# Mutating a minibinder against a Bacteroidota lipase

The target was a lipase from Bacteroidota, or possibly one domain of it. Its binding site combined strands, the helices around them and several loops, and the binder was a 65-residue miniprotein.

Target sequence: MVDVAPAPAAIQDVRCALIYLLKNANEFNIDTNKIVIMGGSSGGHLALMGGLLATEKHFDNNCEYEGEIKVAAIINKYGVSDLVPLKNWSSAKKWLGNYYLDVSFVKSVSPIYWVNKNSPPVFIIHGDEDPIVPYAQSIELYQKLVSFGVKTEFVTIPKGKHGKFSANENAMLSNKMWNFLNSLEL

Starting binder: MKVKFYTREEFEKAIEEAIKESEDDWYVYEYFKLGDNWISVIFDPKEDFLKEAKKALEKIKEIKS

A model of the two together, with the target as the first chain:
Amino acid sequence: MVDVAPAPAAIQDVRCALIYLLKNANEFNIDTNKIVIMGGSSGGHLALMGGLLATEKHFDNNCEYEGEIKVAAIINKYGVSDLVPLKNWSSAKKWLGNYYLDVSFVKSVSPIYWVNKNSPPVFIIHGDEDPIVPYAQSIELYQKLVSFGVKTEFVTIPKGKHGKFSANENAMLSNKMWNFLNSLEL
Amino acid sequence: MKVKFYTREEFEKAIEEAIKESEDDWYVYEYFKLGDNWISVIFDPKEDFLKEAKKALEKIKEIKS
Repeated sequence: MVDVAPAPAAIQDVRCALIYLLKNANEFNIDTNKIVIMGGSSGGHLALMGGLLATEKHFDNNCEYEGEIKVAAIINKYGVSDLVPLKNWSSAKKWLGNYYLDVSFVKSVSPIYWVNKNSPPVFIIHGDEDPIVPYAQSIELYQKLVSFGVKTEFVTIPKGKHGKFSANENAMLSNKMWNFLNSLEL
Repeated sequence: MKVKFYTREEFEKAIEEAIKESEDDWYVYEYFKLGDNWISVIFDPKEDFLKEAKKALEKIKEIKS
């Protein structure tokens, strides 16, 4: 089994994996306009980074790509979007490694600072009593996306924790997710 | 790492099930369209993402041949 390396290794890997698919898209008849990336918790953070960086090559040094880099949608389940207020938490500090006091670095691995008017659509789910990832993380991300006119939907689970939602809550989430995805004509 | 091939209907069910998953790990799901099918690739960042992406495409090549 392998442990997760400190930042920014996992981000570089998500980006390079996406780029590898794009480079090979013609050979395999992959429709590059129909890529959906999803993750929860730390995977939500990585899904956001993978998609929101878009054509920014900040972490792409080891995987060259000249074409357009985009995803059709990001599904973010209670992921971290801004590590700045969290950088002294033990888990965040461990992942940030030697650079946890470097604000520029911490911002560079925080998805919220990559949001702009060209960001892909984002669907957000978060329980408002999440004890692991603060609910404010998704509030601030949502507000940022809306401020740039990015297509986005934010579904709050009242009294929800870190996932493990009820059957009724999951049914509602599925319905809202499908309304969102269908509006994108995937 | 898992690579699965879906009809459109199977993809819809698969992503619906994935949104219900309650995981507190680092998994990243990528869903993309290949011809009339959808493919999901699940990446575990405790493993090498690029190596897994290469494996996924090699598996797709084997299936298409």

All structures and binding effects here were computed, and none was measured. Each candidate was built from, and compared with, the incumbent, the best design up to that point. Residues belong to the binder unless assigned to the target.

## The second strand and its surroundings

Candidate 1 changed Lys33 to Tyr, and the predicted outcome was a loss. Lys33, on the second strand, had made a backbone hydrogen bond with target Asp31 and lain against target Lys34. The mutant could not be placed reliably, leaving the cause unclear.

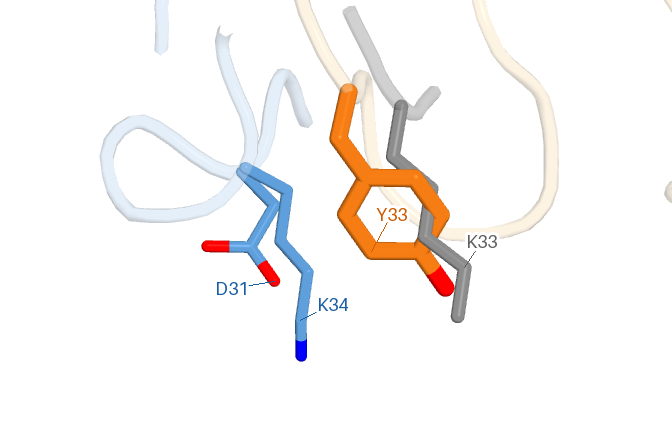
Lys33 to Tyr, laid onto the earlier pose near target Asp31 and Lys34, with the old side chain gray, the new one orange and target residues blue. Each close-up shows one of several predicted models, with close polar atoms joined by dashes; the text follows the consensus of the predictions, so the two can differ.

Candidate 2, Leu57 to Arg, greatly weakened modelled binding. From the second helix, leucine had nestled among target Tyr20, Leu21, Asn24 and Phe28. No dependable pose emerged, and this largely nonpolar patch probably suited a charge poorly.

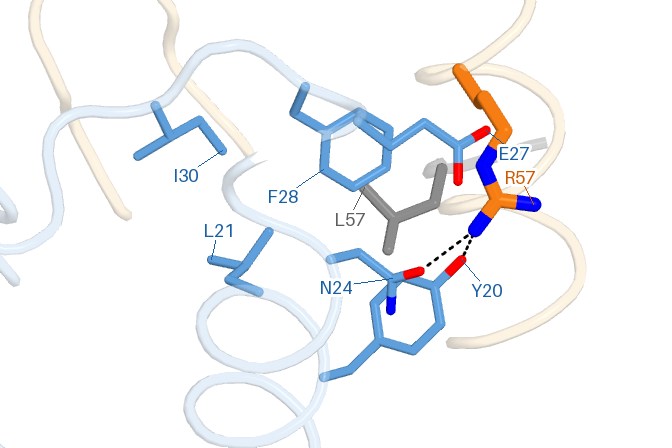
Leu57 to Arg, among target Tyr20, Leu21, Asn24 and Phe28.

Candidate 3 combined Ala18 to Ile, Trp26 to Met and Tyr31 to Thr, and was predicted to stick far less tightly. Ala18's backbone had bonded to target Lys77, loop residue Trp26 had touched target Val4, Ser42, Leu46 and Trp95, and Tyr31 had covered target Val36 and Met38. Losing two aromatic rings may have mattered, but the pose was uncertain and no mutation was isolated.

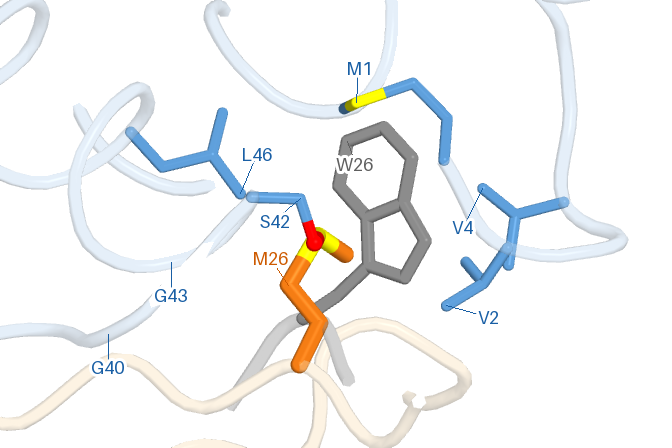
Trp26 to Met, near target Val4, Ser42 and Leu46.

## The first helix and other contact points

Candidate 4 carried Glu12 to Arg, Ile19 to Leu and Phe49 to Leu, and there was reason to expect much stronger binding. Arg12 still met target Trp178, and Leu49 still met target Asp13 and Val14. Leu19 kept target Met177, gave up target Ile125, and gained target Leu173 and Lys77, bonding to the latter through its backbone. Leucine's different branching may have fitted better, though it was not tested alone. All three mutations entered the incumbent.

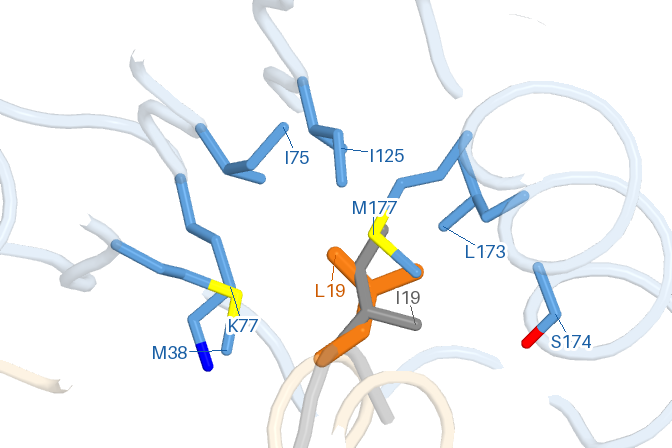
Ile19 to Leu, near target Lys77, Ile125, Leu173 and Met177.

Candidate 5 tried Leu19 to Met, Phe32 to Leu and Leu57 to Phe, and predicted binding dropped. All three positions kept their partners, and Phe57 added target Ile30. Elsewhere, Lys33's backbone bond to target Lys34 and Lys61's salt bridge to target Glu27 disappeared. The contacts did not single out a cause.

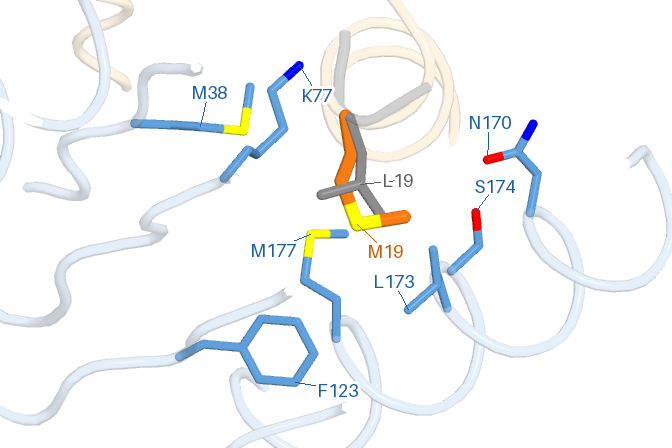
Leu19 to Met, near target Lys77, Leu173 and Met177.

Candidate 6, Phe11 to Met, appeared strongly unfavorable on its own in the prediction. The phenyl ring had rested against target Trp178, whereas methionine found no lasting partner. New hydrogen bonds elsewhere did not compensate, suggesting that the aromatic pairing mattered.

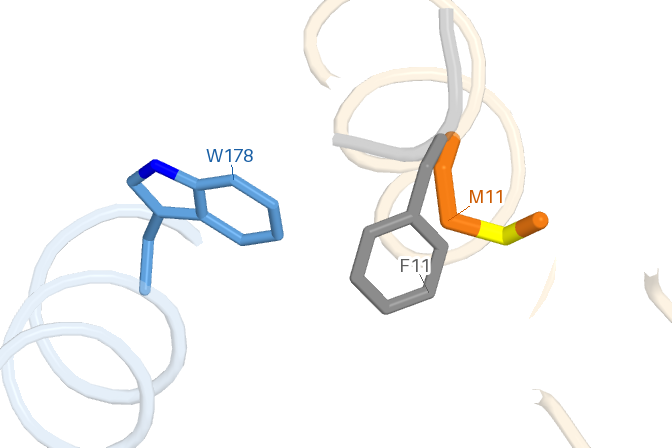
Phe11 to Met, beside target Trp178.

Candidate 7 returned Arg12 to Glu, and the computed outcome was a wash, so Arg12 stayed. Either side chain lay against target Trp178, presumably through its aliphatic stem. Candidate 4's gain therefore more likely came from Leu19, Leu49 or both.

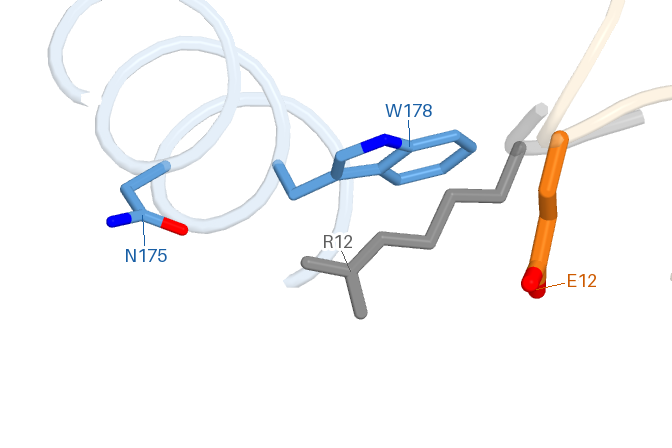
Arg12 to Glu, near target Asn175 and Trp178.

Candidate 8 made Arg8 to Leu, Tyr29 to Asp and Glu30 to Asp, which sharply weakened predicted binding. Arg8 had touched target Trp178 and hydrogen-bonded to target Asn182 and the Leu186 backbone. Tyr29 and Glu30 had lain against target Met38 and Ile37, respectively. No reliable pose remained, perhaps partly because aspartate is a poor strand former with little nonpolar surface.

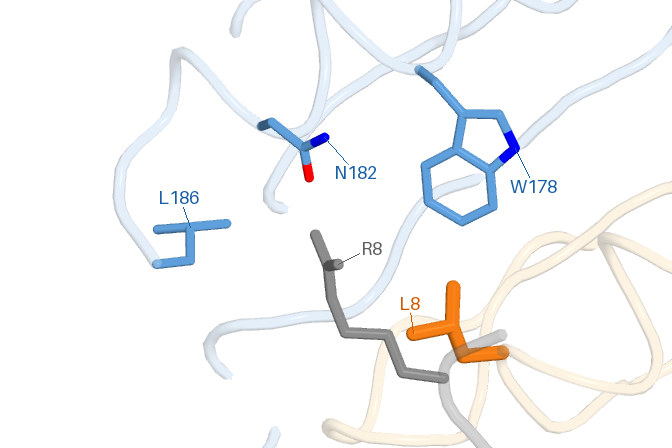
Arg8 to Leu, near target Trp178, Asn182 and Leu186.

With Ile15 to Val, Lys20 to Asn and Trp26 to Tyr, candidate 9 was expected to stick much less tightly. Val15 kept target Met177 and Trp178 but lost target Met38, while Asn20 still met target Asn170. Tyr26 only grazed target Gly40, Ser42 and Gly43, giving up tryptophan's broad contact. Reduced nonpolar bulk at 15 or 26 was a plausible cause.

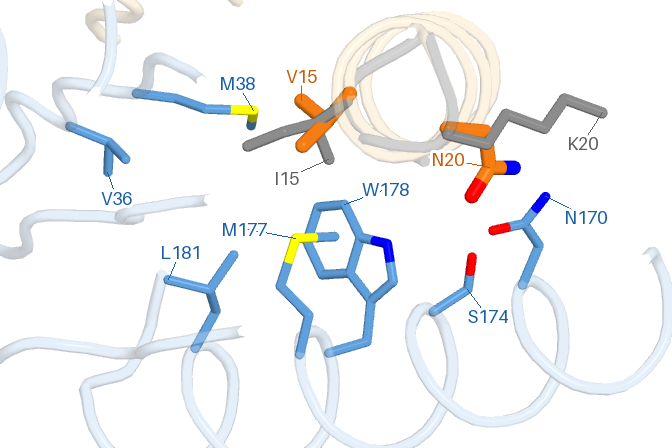
Ile15 to Val and Lys20 to Asn, near target Met38, Asn170, Met177 and Trp178.

Candidate 10, Arg8 to Lys, was expected to bind neither more strongly nor more weakly, and Arg8 stayed. Lysine merely brushed target Leu186 and lost arginine's hydrogen bonds, which thus seemed dispensable.

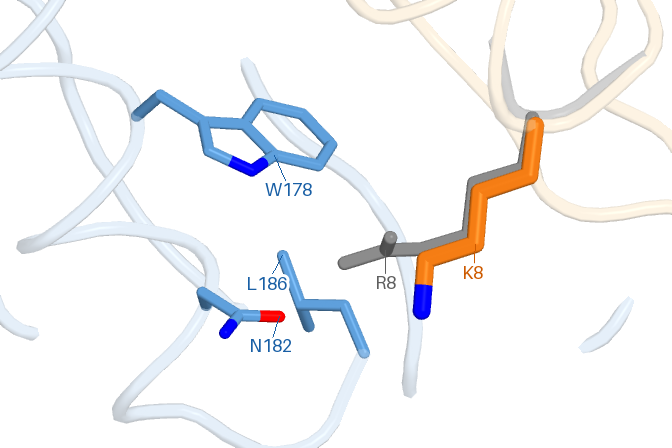
Arg8 to Lys, near target Trp178, Asn182 and Leu186.

## The sheet and its flanks

Candidate 11 tried Tyr29 to Met, and modelled binding fell steeply. Tyrosine had paired backbones with target Met38 while also lying against it. Methionine gave no trustworthy pose. As with candidate 8, the flat ring may have been needed to support the strand pairing.

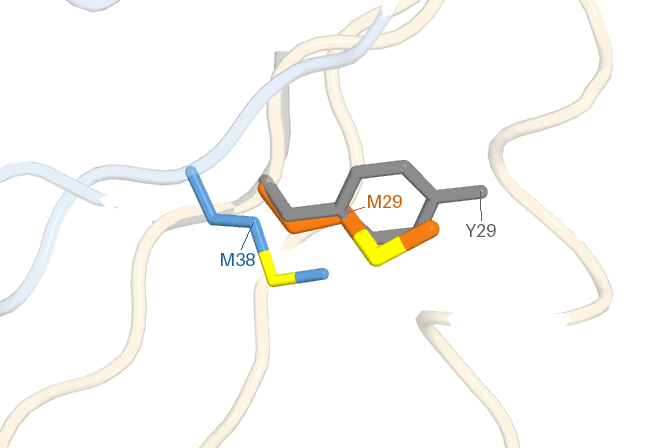
Tyr29 to Met, beside target Met38.

Candidate 12, Val28 to Ile, appeared on its own to favor predicted binding. Isoleucine kept target Ile37 and Leu46 and also reached target Val14, probably filling spare nonpolar space while retaining the branching that suits strands. Nearby, Asp25 gained a salt bridge to target Lys77. Ile28 joined the incumbent.

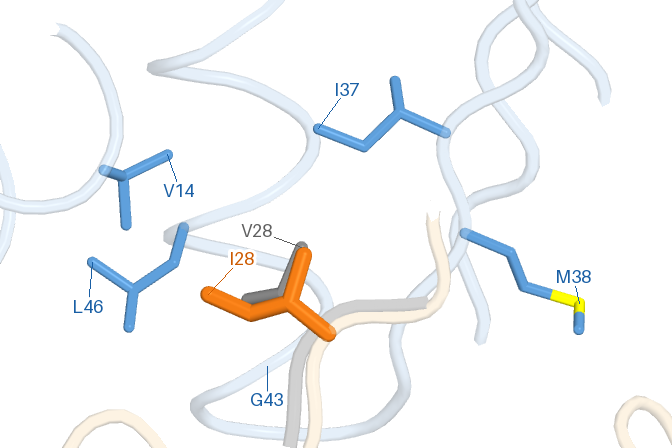
Val28 to Ile, among target Val14, Ile37 and Leu46.

For candidate 13, with Ala18 to Ser, Glu30 to Arg and Leu57 to Asp, the predicted outcome was a large loss. The original residues had met the target at Lys77, at Ile37, and at Tyr20, Asn24 and Phe28, respectively. The mutant had no convincing placement. A charge at 57 was again suspect, although the other mutations could have contributed.

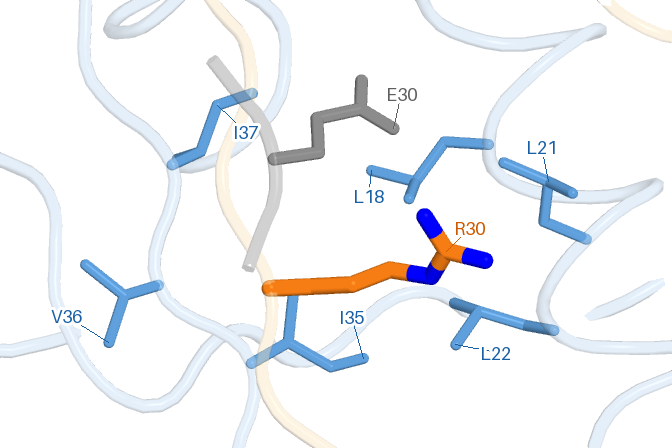
Glu30 to Arg, laid onto the earlier pose near target Leu18, Leu21, Ile35 and Ile37.

Candidate 14 combined Tyr31 to Ala, Leu34 to Ile and Lys46 to Ile, greatly weakening computed binding. Tyr31 had paired backbones with target Val36 and covered target Met38. Leu34 had met target Asn29 and Ile30, while Lys46 had only skimmed target Asp3 and Val4. The pose was unresolved, but removing the tyrosine ring was a plausible cause, echoing candidate 3.

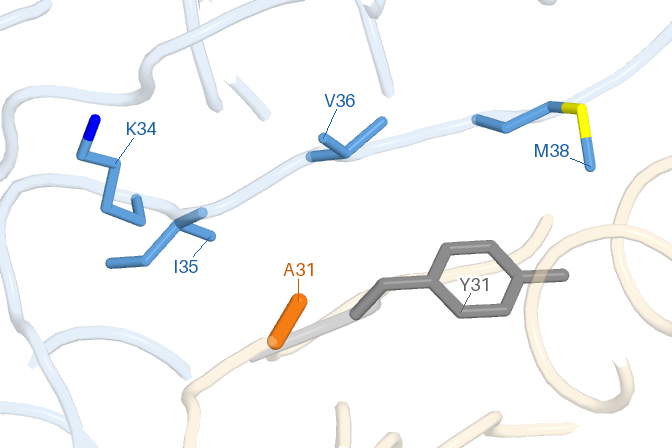
Tyr31 to Ala, laid onto the earlier pose near target Val36 and Met38.

Candidate 15 isolated Leu34 to Ile and was predicted to stick less tightly. Target Asn29 and Ile30 remained its partners, but on the third strand Trp38 traded target Val36 for Lys34, and Phe43 traded target Leu21 for Ala17. The altered branching may have shifted the sheet. This loss was smaller than candidate 14's, implicating that candidate's other mutations too.

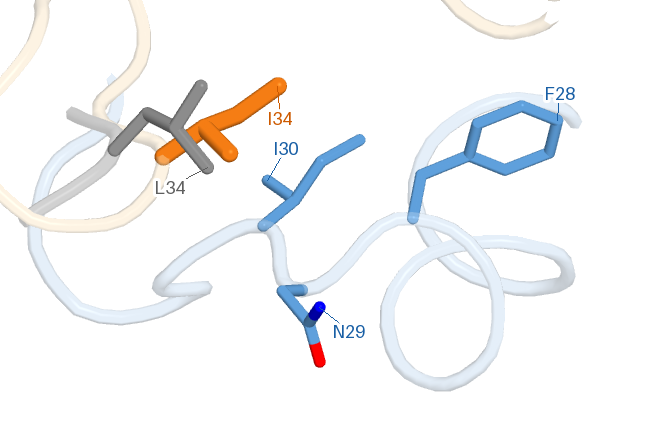
Leu34 to Ile, near target Phe28, Asn29 and Ile30.

Candidate 16 carried Arg12 to Leu, Trp38 to Gln and Ile39 to Trp, and there was reason to expect far weaker binding. Arg12 had touched target Trp178, Trp38 had spanned target Val36 and Leu186, and Ile39 had met target Ile30. Lost nonpolar cover at 38 or crowding at 39 were possible causes, but without a credible pose neither could be established.

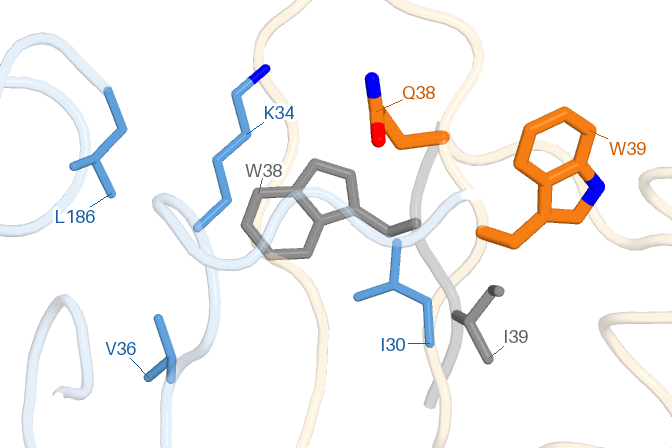
Trp38 to Gln and Ile39 to Trp, near target Ile30, Val36 and Leu186.

Candidate 17 tried Asp25 to Gly, and predicted binding dropped sharply. In the loop before the second strand, aspartate had formed a salt bridge with target Lys77, a hydrogen bond with target Tyr78 and a backbone bond with target Gly43. Glycine held no persistent contact, probably because it both removed the carboxylate and loosened the loop.

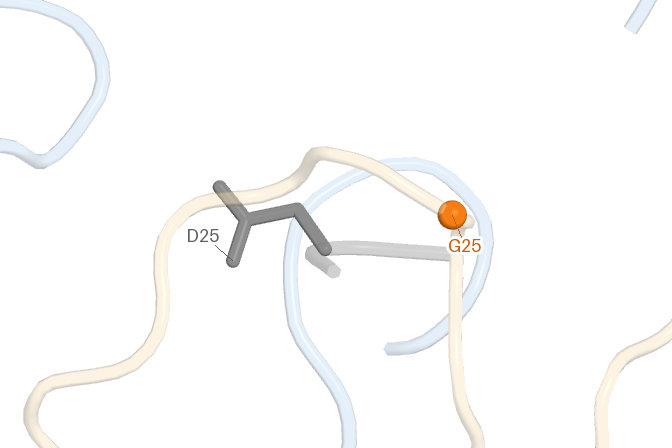
Asp25 to Gly, with the old binder laid onto the new pose and no target residue close enough to draw.

## What the target favored

The best design was candidate 12, carrying Glu12 to Arg, Ile19 to Leu, Val28 to Ile and Phe49 to Leu. Its predicted binding far exceeded the starting binder's, with a confidently modelled interface.

Final binder: MKVKFYTREEFRKAIEEALKESEDDWYIYEYFKLGDNWISVIFDPKEDLLKEAKKALEKIKEIKS

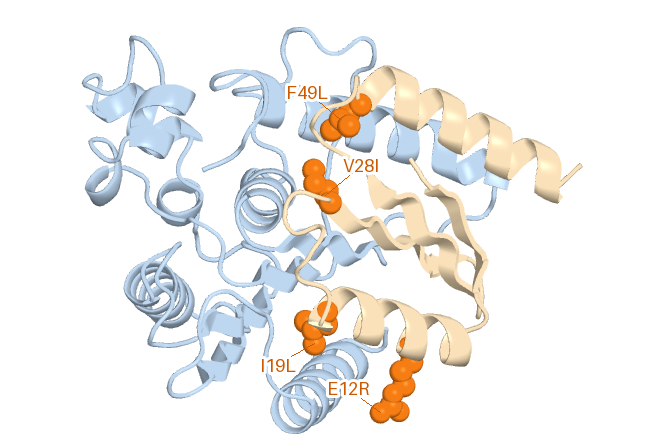
The final complex, with the target pale blue, the binder pale orange and side chains differing from the start as orange spheres.

The predictions favored a strand paired with the target's backbone at Val36 and Met38, flanked by close nonpolar contacts. They supported aromatic rings at binder positions 11 and 29, isoleucine at 28, and leucine at 34 and 57. Asp25 supplied a polar anchor at target Lys77 and Tyr78. Support for Ile15, Leu19, Trp26, Tyr31, Phe32, Trp38 and Leu49 was less direct, coming only from combined mutations.

Position 8 tolerated lysine, and position 12 tolerated either charge. The predictions argued against methionine in place of the rings at 11 or 29, tyrosine at 33, isoleucine at 34, glycine at 25, and a charge at 57 facing target Tyr20 and Phe28.